Q: What chemical problem does this site on the Fe-S oxidoreductase from unclassified Candidatus Bathyarchaeota pose?

A: Methionines, aromatic rings and other nonpolar side chains lie among charged groups, spread over strands, loops and a helix. A binder must cover the greasy parts while leaving the charges access to water or partners. The structures and binding outcomes here are all computed, with no measurements behind them.

Q: The target sequence, possibly one domain of the protein, is MVTIGEPHIVMPMFDTRLRFECQKCGACCSFSLKRLKIVPLELYPAEVARLSRLGYSSEFRRIRNRFFLNMDGRGVCPFLTRDRLCGLRLETGWTPINCRLFPFTLYTRDGIHVLTVNWEYAARVGCRGFGHGPTIAERISEYEKIAWEIDRLIEAMRL

The starting minibinder is QRKRERREIIKELFEEALMKLFEHLVRLIERFREDGRGGGTTDEEVREFFEAFTAILKQMAQVLEVFLEVNIQ

Co-folded model of the target and the binder:
């Protein structure tokens, strides 16, 4: 799928016949940080600003120059509802980029994006999305849209 | 000039991706060893470990293959 030399914005580093579709199980929203030693979900500065405008200033924390969701001591996301749904999505229709990407990661430099699967993290949380839905190849445009969004957020930081 | 600059950016990005994948592999091994110290590792847990381990290695191999292709041309 990926062709070197073309203006592609996303370069997958795995067999894109891989199938994935979120099963909405809540596994990535509720896990023990102490046992798993996983860094909480990272937020772009513009996403932090958005959370603040929505009234959620206490739901993230700063560590040096980076921002993360403020998971509680049991590793539970502050937006996880009793019904195992995302309260942020339900109330606002929006979620942070890295929530939309899970278990995938985009490594970005100057408008070029490498798409990888974080198999270690997926195994730790017990993600059940693999083997379901269309292939990543069939859905690549969804990752290209996220990559475009990331580029815009990064450009805004430099202004 | 622009083509040369683009290849350098891709090279740096692939190096970063490789290093992160290596870190993921190390963490997967560390977790598996820590879980095994409690005894009673199941066949399913062993299978899941090797599936993840193999998947990470395949990703690293693909990153390396693309990296070599860029640098040879």
């Amino acid at each position: 799928m990926v062709t070197i030399g073309e203006p592609h914005i996303v370069m997958p580093m795995f067999d894109t016949r891989l199938r994935f579709e979120c099963q909405k199980c809540g596994a990535c929203c509720s896990f023990s940080l102490k046992r798993l030693k996983i860094v909480p979900l990272e937020l772009y500065p513009a996403e932090v600003a958005r959370l603040s405008r929505l009234g959620y200033s206490s739901e993230f924390r700063r560590i040096r120059n980076r921002f993360f969701l403020n998971m509680d001591g049991r590793g539970v996301c502050p937006f996880l509802t009793r019904d195992r749904l995302c309260g942020l999505r339900l109330e606002t229709g929006w979620t942070p980029i890295n929530c939309r990407l899970f278990p995938f990661t985009l490594y970005t430099r100057d408008g070029i994006h490498v798409l990888t699967v974080n198999w270690e993290y997926a195994a730790r949380v017990g993600c059940r999305g693999f083997g379901h839905g269309p292939t990543i190849a069939e859905r690549i445009s969804e990752y290209e849209k996220i990559a475009w969004e990331i580029d815009r957020l990064i450009e805004a930081m430099r202004l | 000039q622009r083509k040369r600059e683009r290849r350098e950016i891709i090279k740096e990005l692939f190096e970063e991706a490789l290093m992160k994948l290596f870190e993921h592999l190390v963490r997967l091994i560390e977790r598996f060893r820590e879980d095994g110290r409690g005894g009673g590792t199941t066949d399913e847990e062993v299978r899941e470990f090797f599936e993840a381990f193999t998947a990470i290695l395949k990703q690293m191999a693909q990153v390396l293959e693309v990296f070599l292709e860029v640098n040879i041309q």

It meets the target with two helices, and each candidate is compared with the incumbent, the best design so far. What does binder glutamine 62 to serine do?

A: It is predicted to bind more weakly. Gln62, in the second helix, rests against the target's Met13 and Phe14. Serine may be too short to cover them, but the candidate's pose is too uncertain to tell.

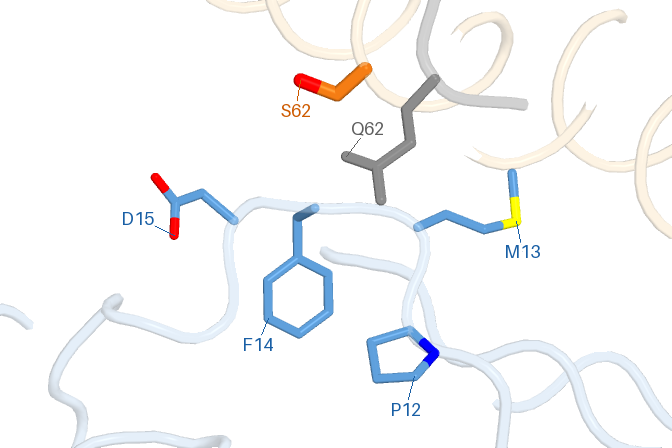
Glutamine 62 to serine near target Met13 and Phe14, with the old side chain gray, the new one orange and target residues blue. Only one of the repeated predictions is pictured each time, with dashes for its possible hydrogen bonds; the text counts only contacts that most of the models share.

Q: And lysine 20 to leucine, in the first helix?

A: Weaker binding is predicted. Lys20 lies against the target's Tyr107. No reliable pose emerges with leucine, so the contacts cannot explain the loss.

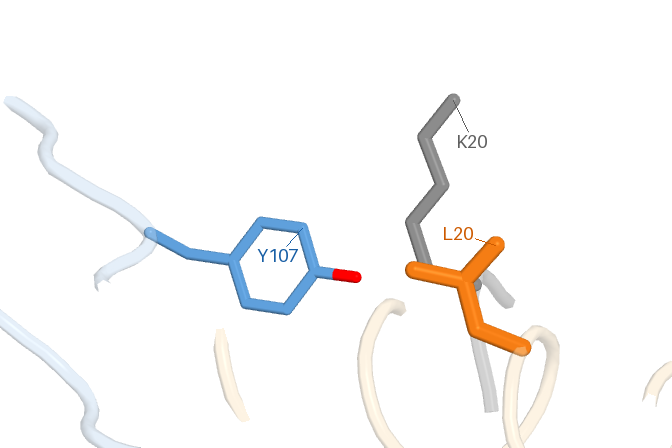
Lysine 20 to leucine beside target Tyr107.

Q: What about glutamine 59 to serine, in the second helix?

A: Predicted binding is essentially unchanged. Gln59 touches target Thr116 and Val117 and hydrogen-bonds to the latter's backbone. In a shifted pose, serine bonds to the backbones of target Val117 and Trp119, which may offset the lost packing. The starting design remains the incumbent.

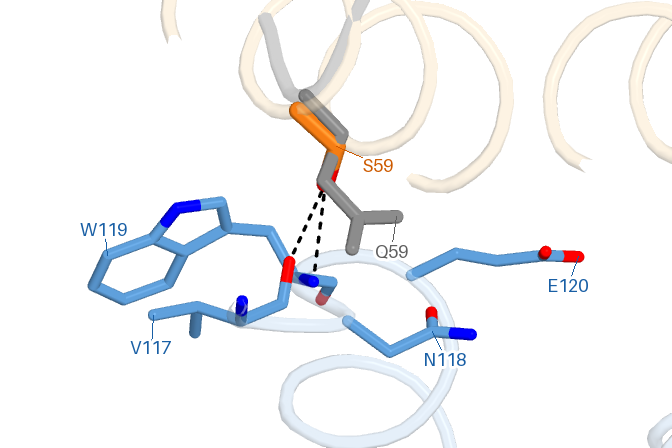
Glutamine 59 to serine near target Val117 and Trp119, with the old binder overlaid on the new pose.

Q: How does alanine 52 to isoleucine fare?

A: This candidate is predicted to bind more tightly and becomes the incumbent. Ala52, in the second helix, only grazes the target's Trp119, whereas isoleucine packs against both Trp119 and Ala123. The larger nonpolar side chain probably fills spare room beside the ring.

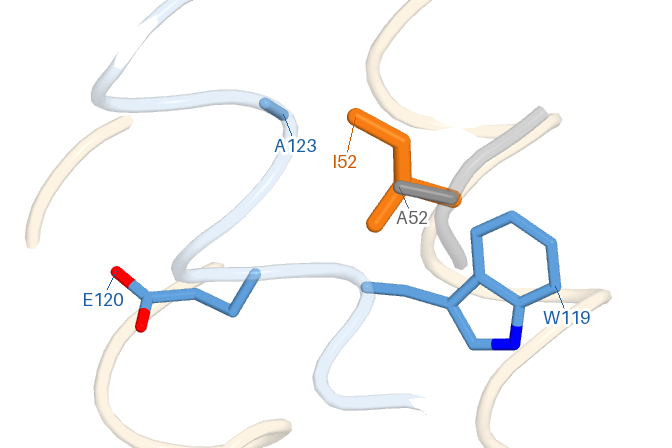
Alanine 52 to isoleucine beside target Trp119 and Ala123.

Q: What happens with lysine 20 to glycine together with glutamine 62 to tryptophan?

A: The pair is predicted to bind more tightly, and both replacements are carried forward. Gly20 gives up the contact with target Tyr107. Trp62 loses glutamine's hydrogen bond to the backbone of target Pro12, but keeps Met13 and Phe14 and also reaches Asp15. A broad ring plausibly suits this loop, although neither replacement can be credited alone.

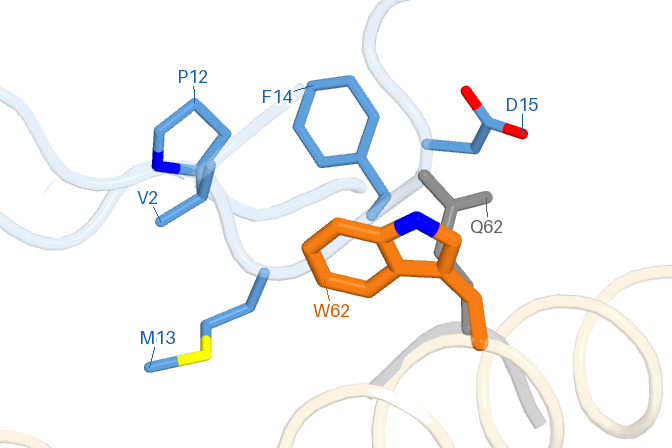
Glutamine 62 to tryptophan near target Met13, Phe14 and Asp15, with the old binder overlaid on the new pose.

Q: And the binder's leucine 13 to methionine?

A: Predicted binding is much weaker. Leu13, in the first helix, sits against target Met11, Arg109, Ile112 and Val114. Methionine trades target Met11 for Thr108, and a distant salt bridge between binder Glu48 and target Arg35 disappears. A flexible, unbranched chain may fit less snugly, though the contacts hardly account for so large a drop.

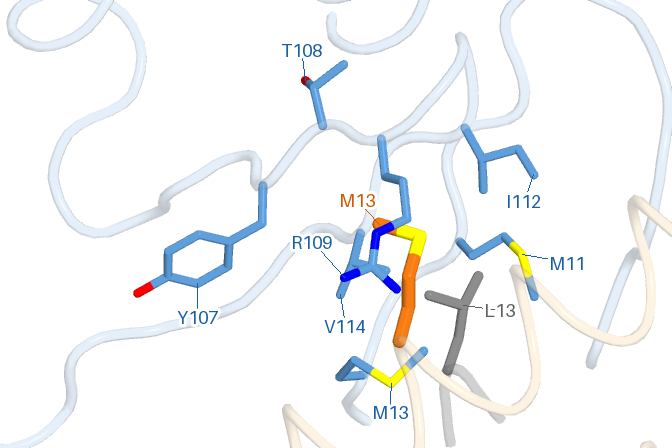
Leucine 13 to methionine among target Met11, Arg109, Ile112 and Val114.

Q: What does glutamate 48 to isoleucine do?

A: Tighter binding is predicted, making this the incumbent. Glu48, in the second helix, forms salt bridges with target Arg35 and Arg124, while isoleucine merely brushes Ala123 and Arg124. Elsewhere, binder Glu51 gains contact with target Ala123, and binder Gln59 with target Met13. Salt bridges cost their partners some hydration, so these may be worth less than the new packing.

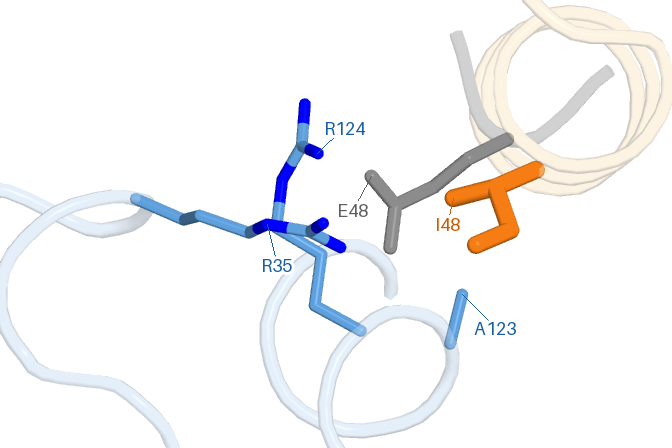
Glutamate 48 to isoleucine near target Arg35, Ala123 and Arg124.

Q: How about isoleucine 9 to leucine with leucine 13 to isoleucine, both in the first helix?

A: The candidate is predicted to bind about as tightly as the incumbent, which stays. Ile9 skims target Asp110 and Ile112, whereas Leu9 rests on both and on Arg109. Binder Ile13 keeps leucine's contacts with target Arg109, Ile112 and Val114 and adds Met11 and Met13. Touching more residues need not mean a better fit.

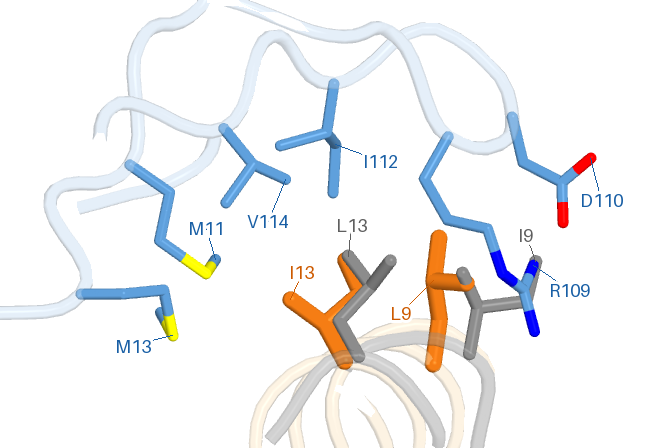
Isoleucine 9 to leucine and leucine 13 to isoleucine near target Met11, Arg109, Asp110 and Ile112.

Q: And the binder's phenylalanine 14 to leucine?

A: The binding prediction scarcely moves. Either side chain reaches from the first helix to the target's Met11 and Met13, suggesting that nonpolar bulk suffices here without an aromatic ring. Phenylalanine stays.

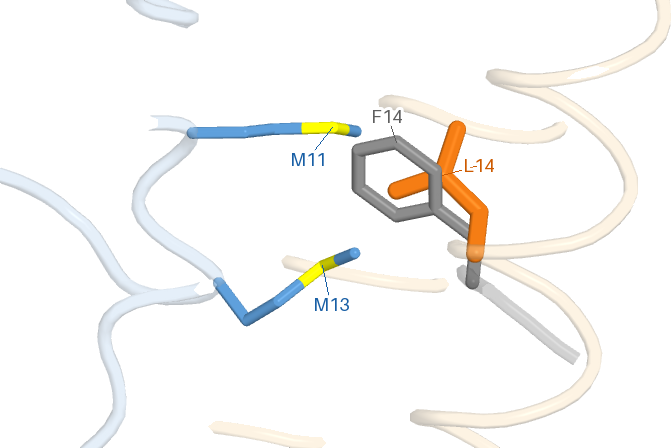
Phenylalanine 14 to leucine beside target Met11 and Met13.

Q: What comes of arginine 31 to tyrosine plus valine 63 to leucine?

A: Together they are predicted to bind more weakly. Arg31, in the first helix, pairs with target Glu120, despite the like charge of target Arg124 nearby. Tyrosine lies against Arg124 but cannot form the salt bridge. The pose shifts, and binder His24 loses its hydrogen bond to Glu120 too. Binder position 63, in the second helix, hardly touches target Met13 either way. Losing Glu120's partners is a plausible cause, but the replacements are not separated.

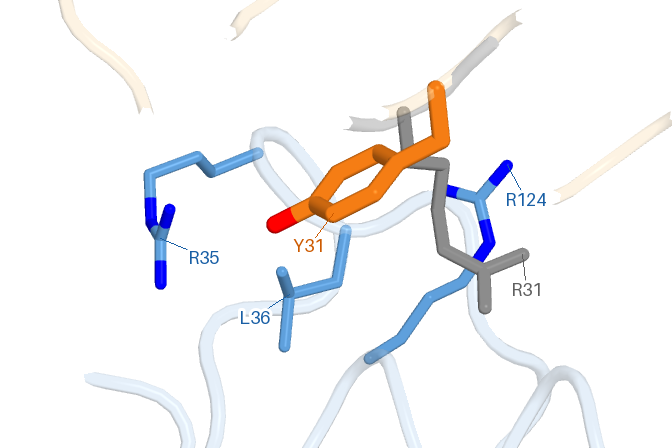
Arginine 31 to tyrosine near target Arg35 and Arg124, with the old binder overlaid on the new pose.

Q: What about alanine 55 to glutamate?

A: This one is predicted to bind far more weakly. Ala55, in the second helix, sits against target Trp119. Glutamate touches that ring and target Leu18, placing a charge in nonpolar surroundings. The pose moves, and binder His24 and Ile52 lose contact with target Glu120. Both size and charge are probably unwelcome here.

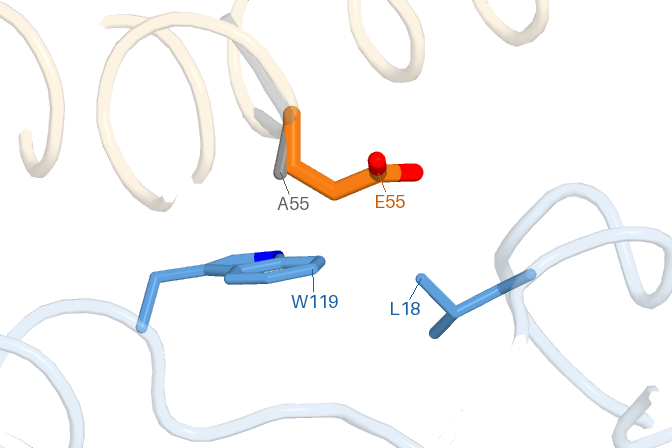
Alanine 55 to glutamate beside target Leu18 and Trp119, with the old binder overlaid on the new pose.

Q: And phenylalanine 32 to serine, in the first helix?

A: A large loss in binding is predicted. Neither residue has a lasting contact with the target, yet binder Glu51 loses target Ala123 and binder Gln59 loses target Met13. The ring may brace the binder's helices, holding the interface in shape indirectly.

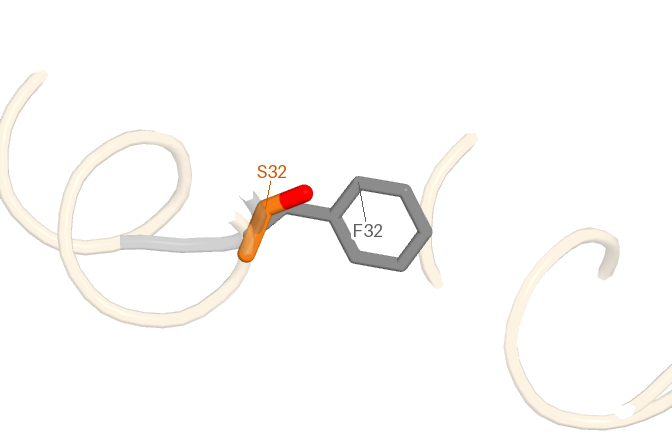
Phenylalanine 32 to serine, with no target residue close enough to draw.

Q: What does leucine 13 to isoleucine do by itself?

A: Predicted binding is about level, so leucine stays. Isoleucine again adds target Met11 and Met13 to the contacts with Arg109, Ile112 and Val114. This patch seems to accept either branched side chain of that size.

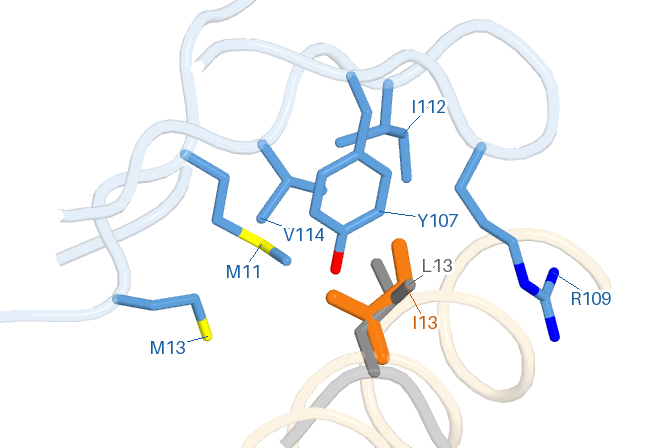
Leucine 13 to isoleucine among target Met11, Met13, Arg109, Ile112 and Val114.

Q: How do glutamate 16 to arginine and alanine 17 to lysine fare together?

A: The candidate is predicted to bind much more weakly. In the first helix, Glu16 forms a salt bridge with target Arg109, and Ala17 nestles against target Met13. With both replaced, the binder takes a different pose, in which Arg16 has no stable partner and Lys17 hydrogen-bonds to the backbone of target Met13. Charge repulsion, crowding or both could be responsible.

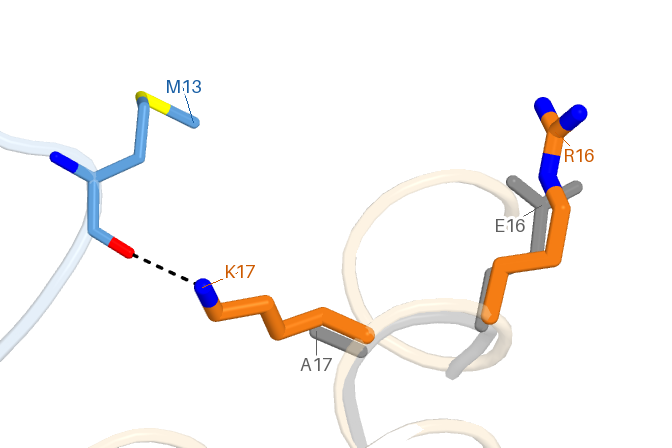
Glutamate 16 to arginine and alanine 17 to lysine near target Met13, with the old binder overlaid on the new pose.

Q: And leucine 13 to tyrosine?

A: Binding is predicted to be far weaker. Tyrosine keeps leucine's contacts, adds target Met11 and hydrogen-bonds to the backbone of target Arg109, so lost contacts are not the explanation. Taken with methionine and isoleucine, it suggests that this spot prefers a compact, branched shape to a longer one.

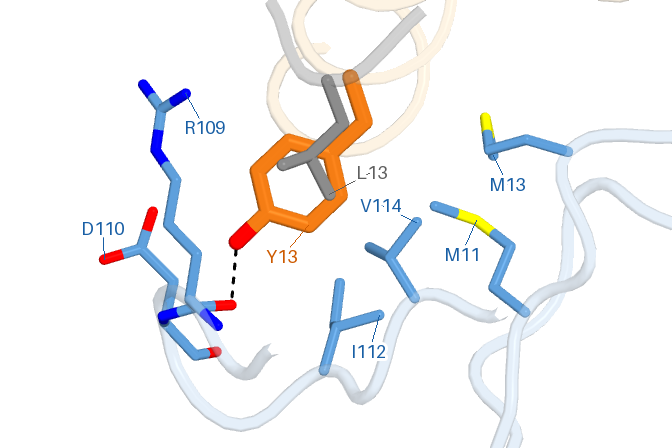
Leucine 13 to tyrosine among target Met11, Arg109, Ile112 and Val114.

Q: What about arginine 7 to lysine with glycine 20 to tyrosine?

A: No appreciable change in binding is predicted, and neither is kept. These first-helix positions make no persistent target contact before or after, so the added ring apparently finds nothing to cover.

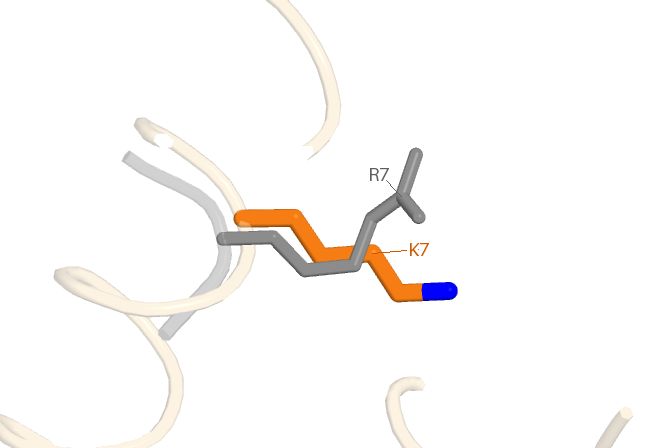
Arginine 7 to lysine, with no target residue close enough to draw.

Q: And lysine 3 to phenylalanine with arginine 31 to tyrosine?

A: The prediction is for weaker binding. Binder position 3, early in the first helix, does not engage the target with either residue. Tyr31 again trades the salt bridge with target Glu120 for contact with Arg124, the pose shifts, and binder His24 loses its hydrogen bond. The repeated pattern points to the tyrosine, though it never appears alone.

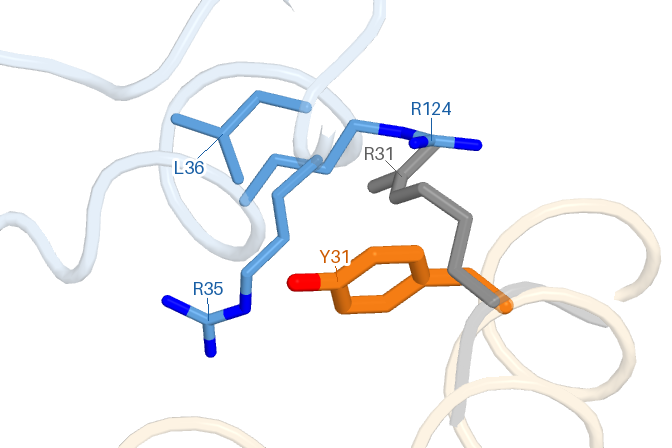
Arginine 31 to tyrosine near target Arg35, Leu36 and Arg124, with the old binder overlaid on the new pose.

Q: Which design is best overall?

A: The incumbent carrying Gly20, Ile48, Ile52 and Trp62 is predicted to bind far more tightly than the start, with a confidently modelled interface. Its sequence is QRKRERREIIKELFEEALMGLFEHLVRLIERFREDGRGGGTTDEEVRIFFEIFTAILKQMAWVLEVFLEVNIQ

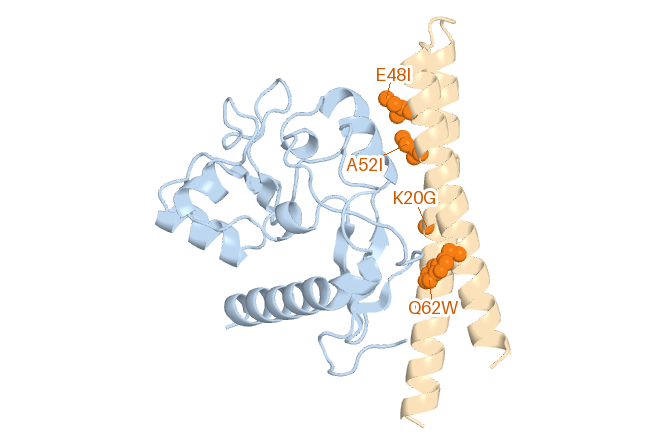
The final complex, with the target pale blue, the binder pale orange and side chains that differ from the start as orange spheres.

Q: What does this target want from a binder?

A: The predictions favor nonpolar packing that fits the available space. On the binder's first helix, that means leucine or isoleucine at 13 against target Ile112 and Val114, and phenylalanine or leucine at 14 against the target's methionines. On the second, it means isoleucine at 52 against the target helix bearing Ala123, isoleucine over glutamate at 48, and a small alanine at 55 against target Trp119. Tryptophan at 62 over the target's Met13 loop is favored in combination with binder Gly20, while 59 accepts glutamine or serine as a hydrogen-bonding partner.

The favored design also pairs binder Glu12 and Glu16 with target Arg109, and binder His24 and Arg31 with target Glu120, although these are not tested singly. The predictions argue against methionine or tyrosine at binder position 13, glutamate at 55, serine at 62, leucine at 20, positive charges at 16 and 17 together, and probably tyrosine at 31. They also favor keeping binder Phe32, even though it makes no steady contact with the target.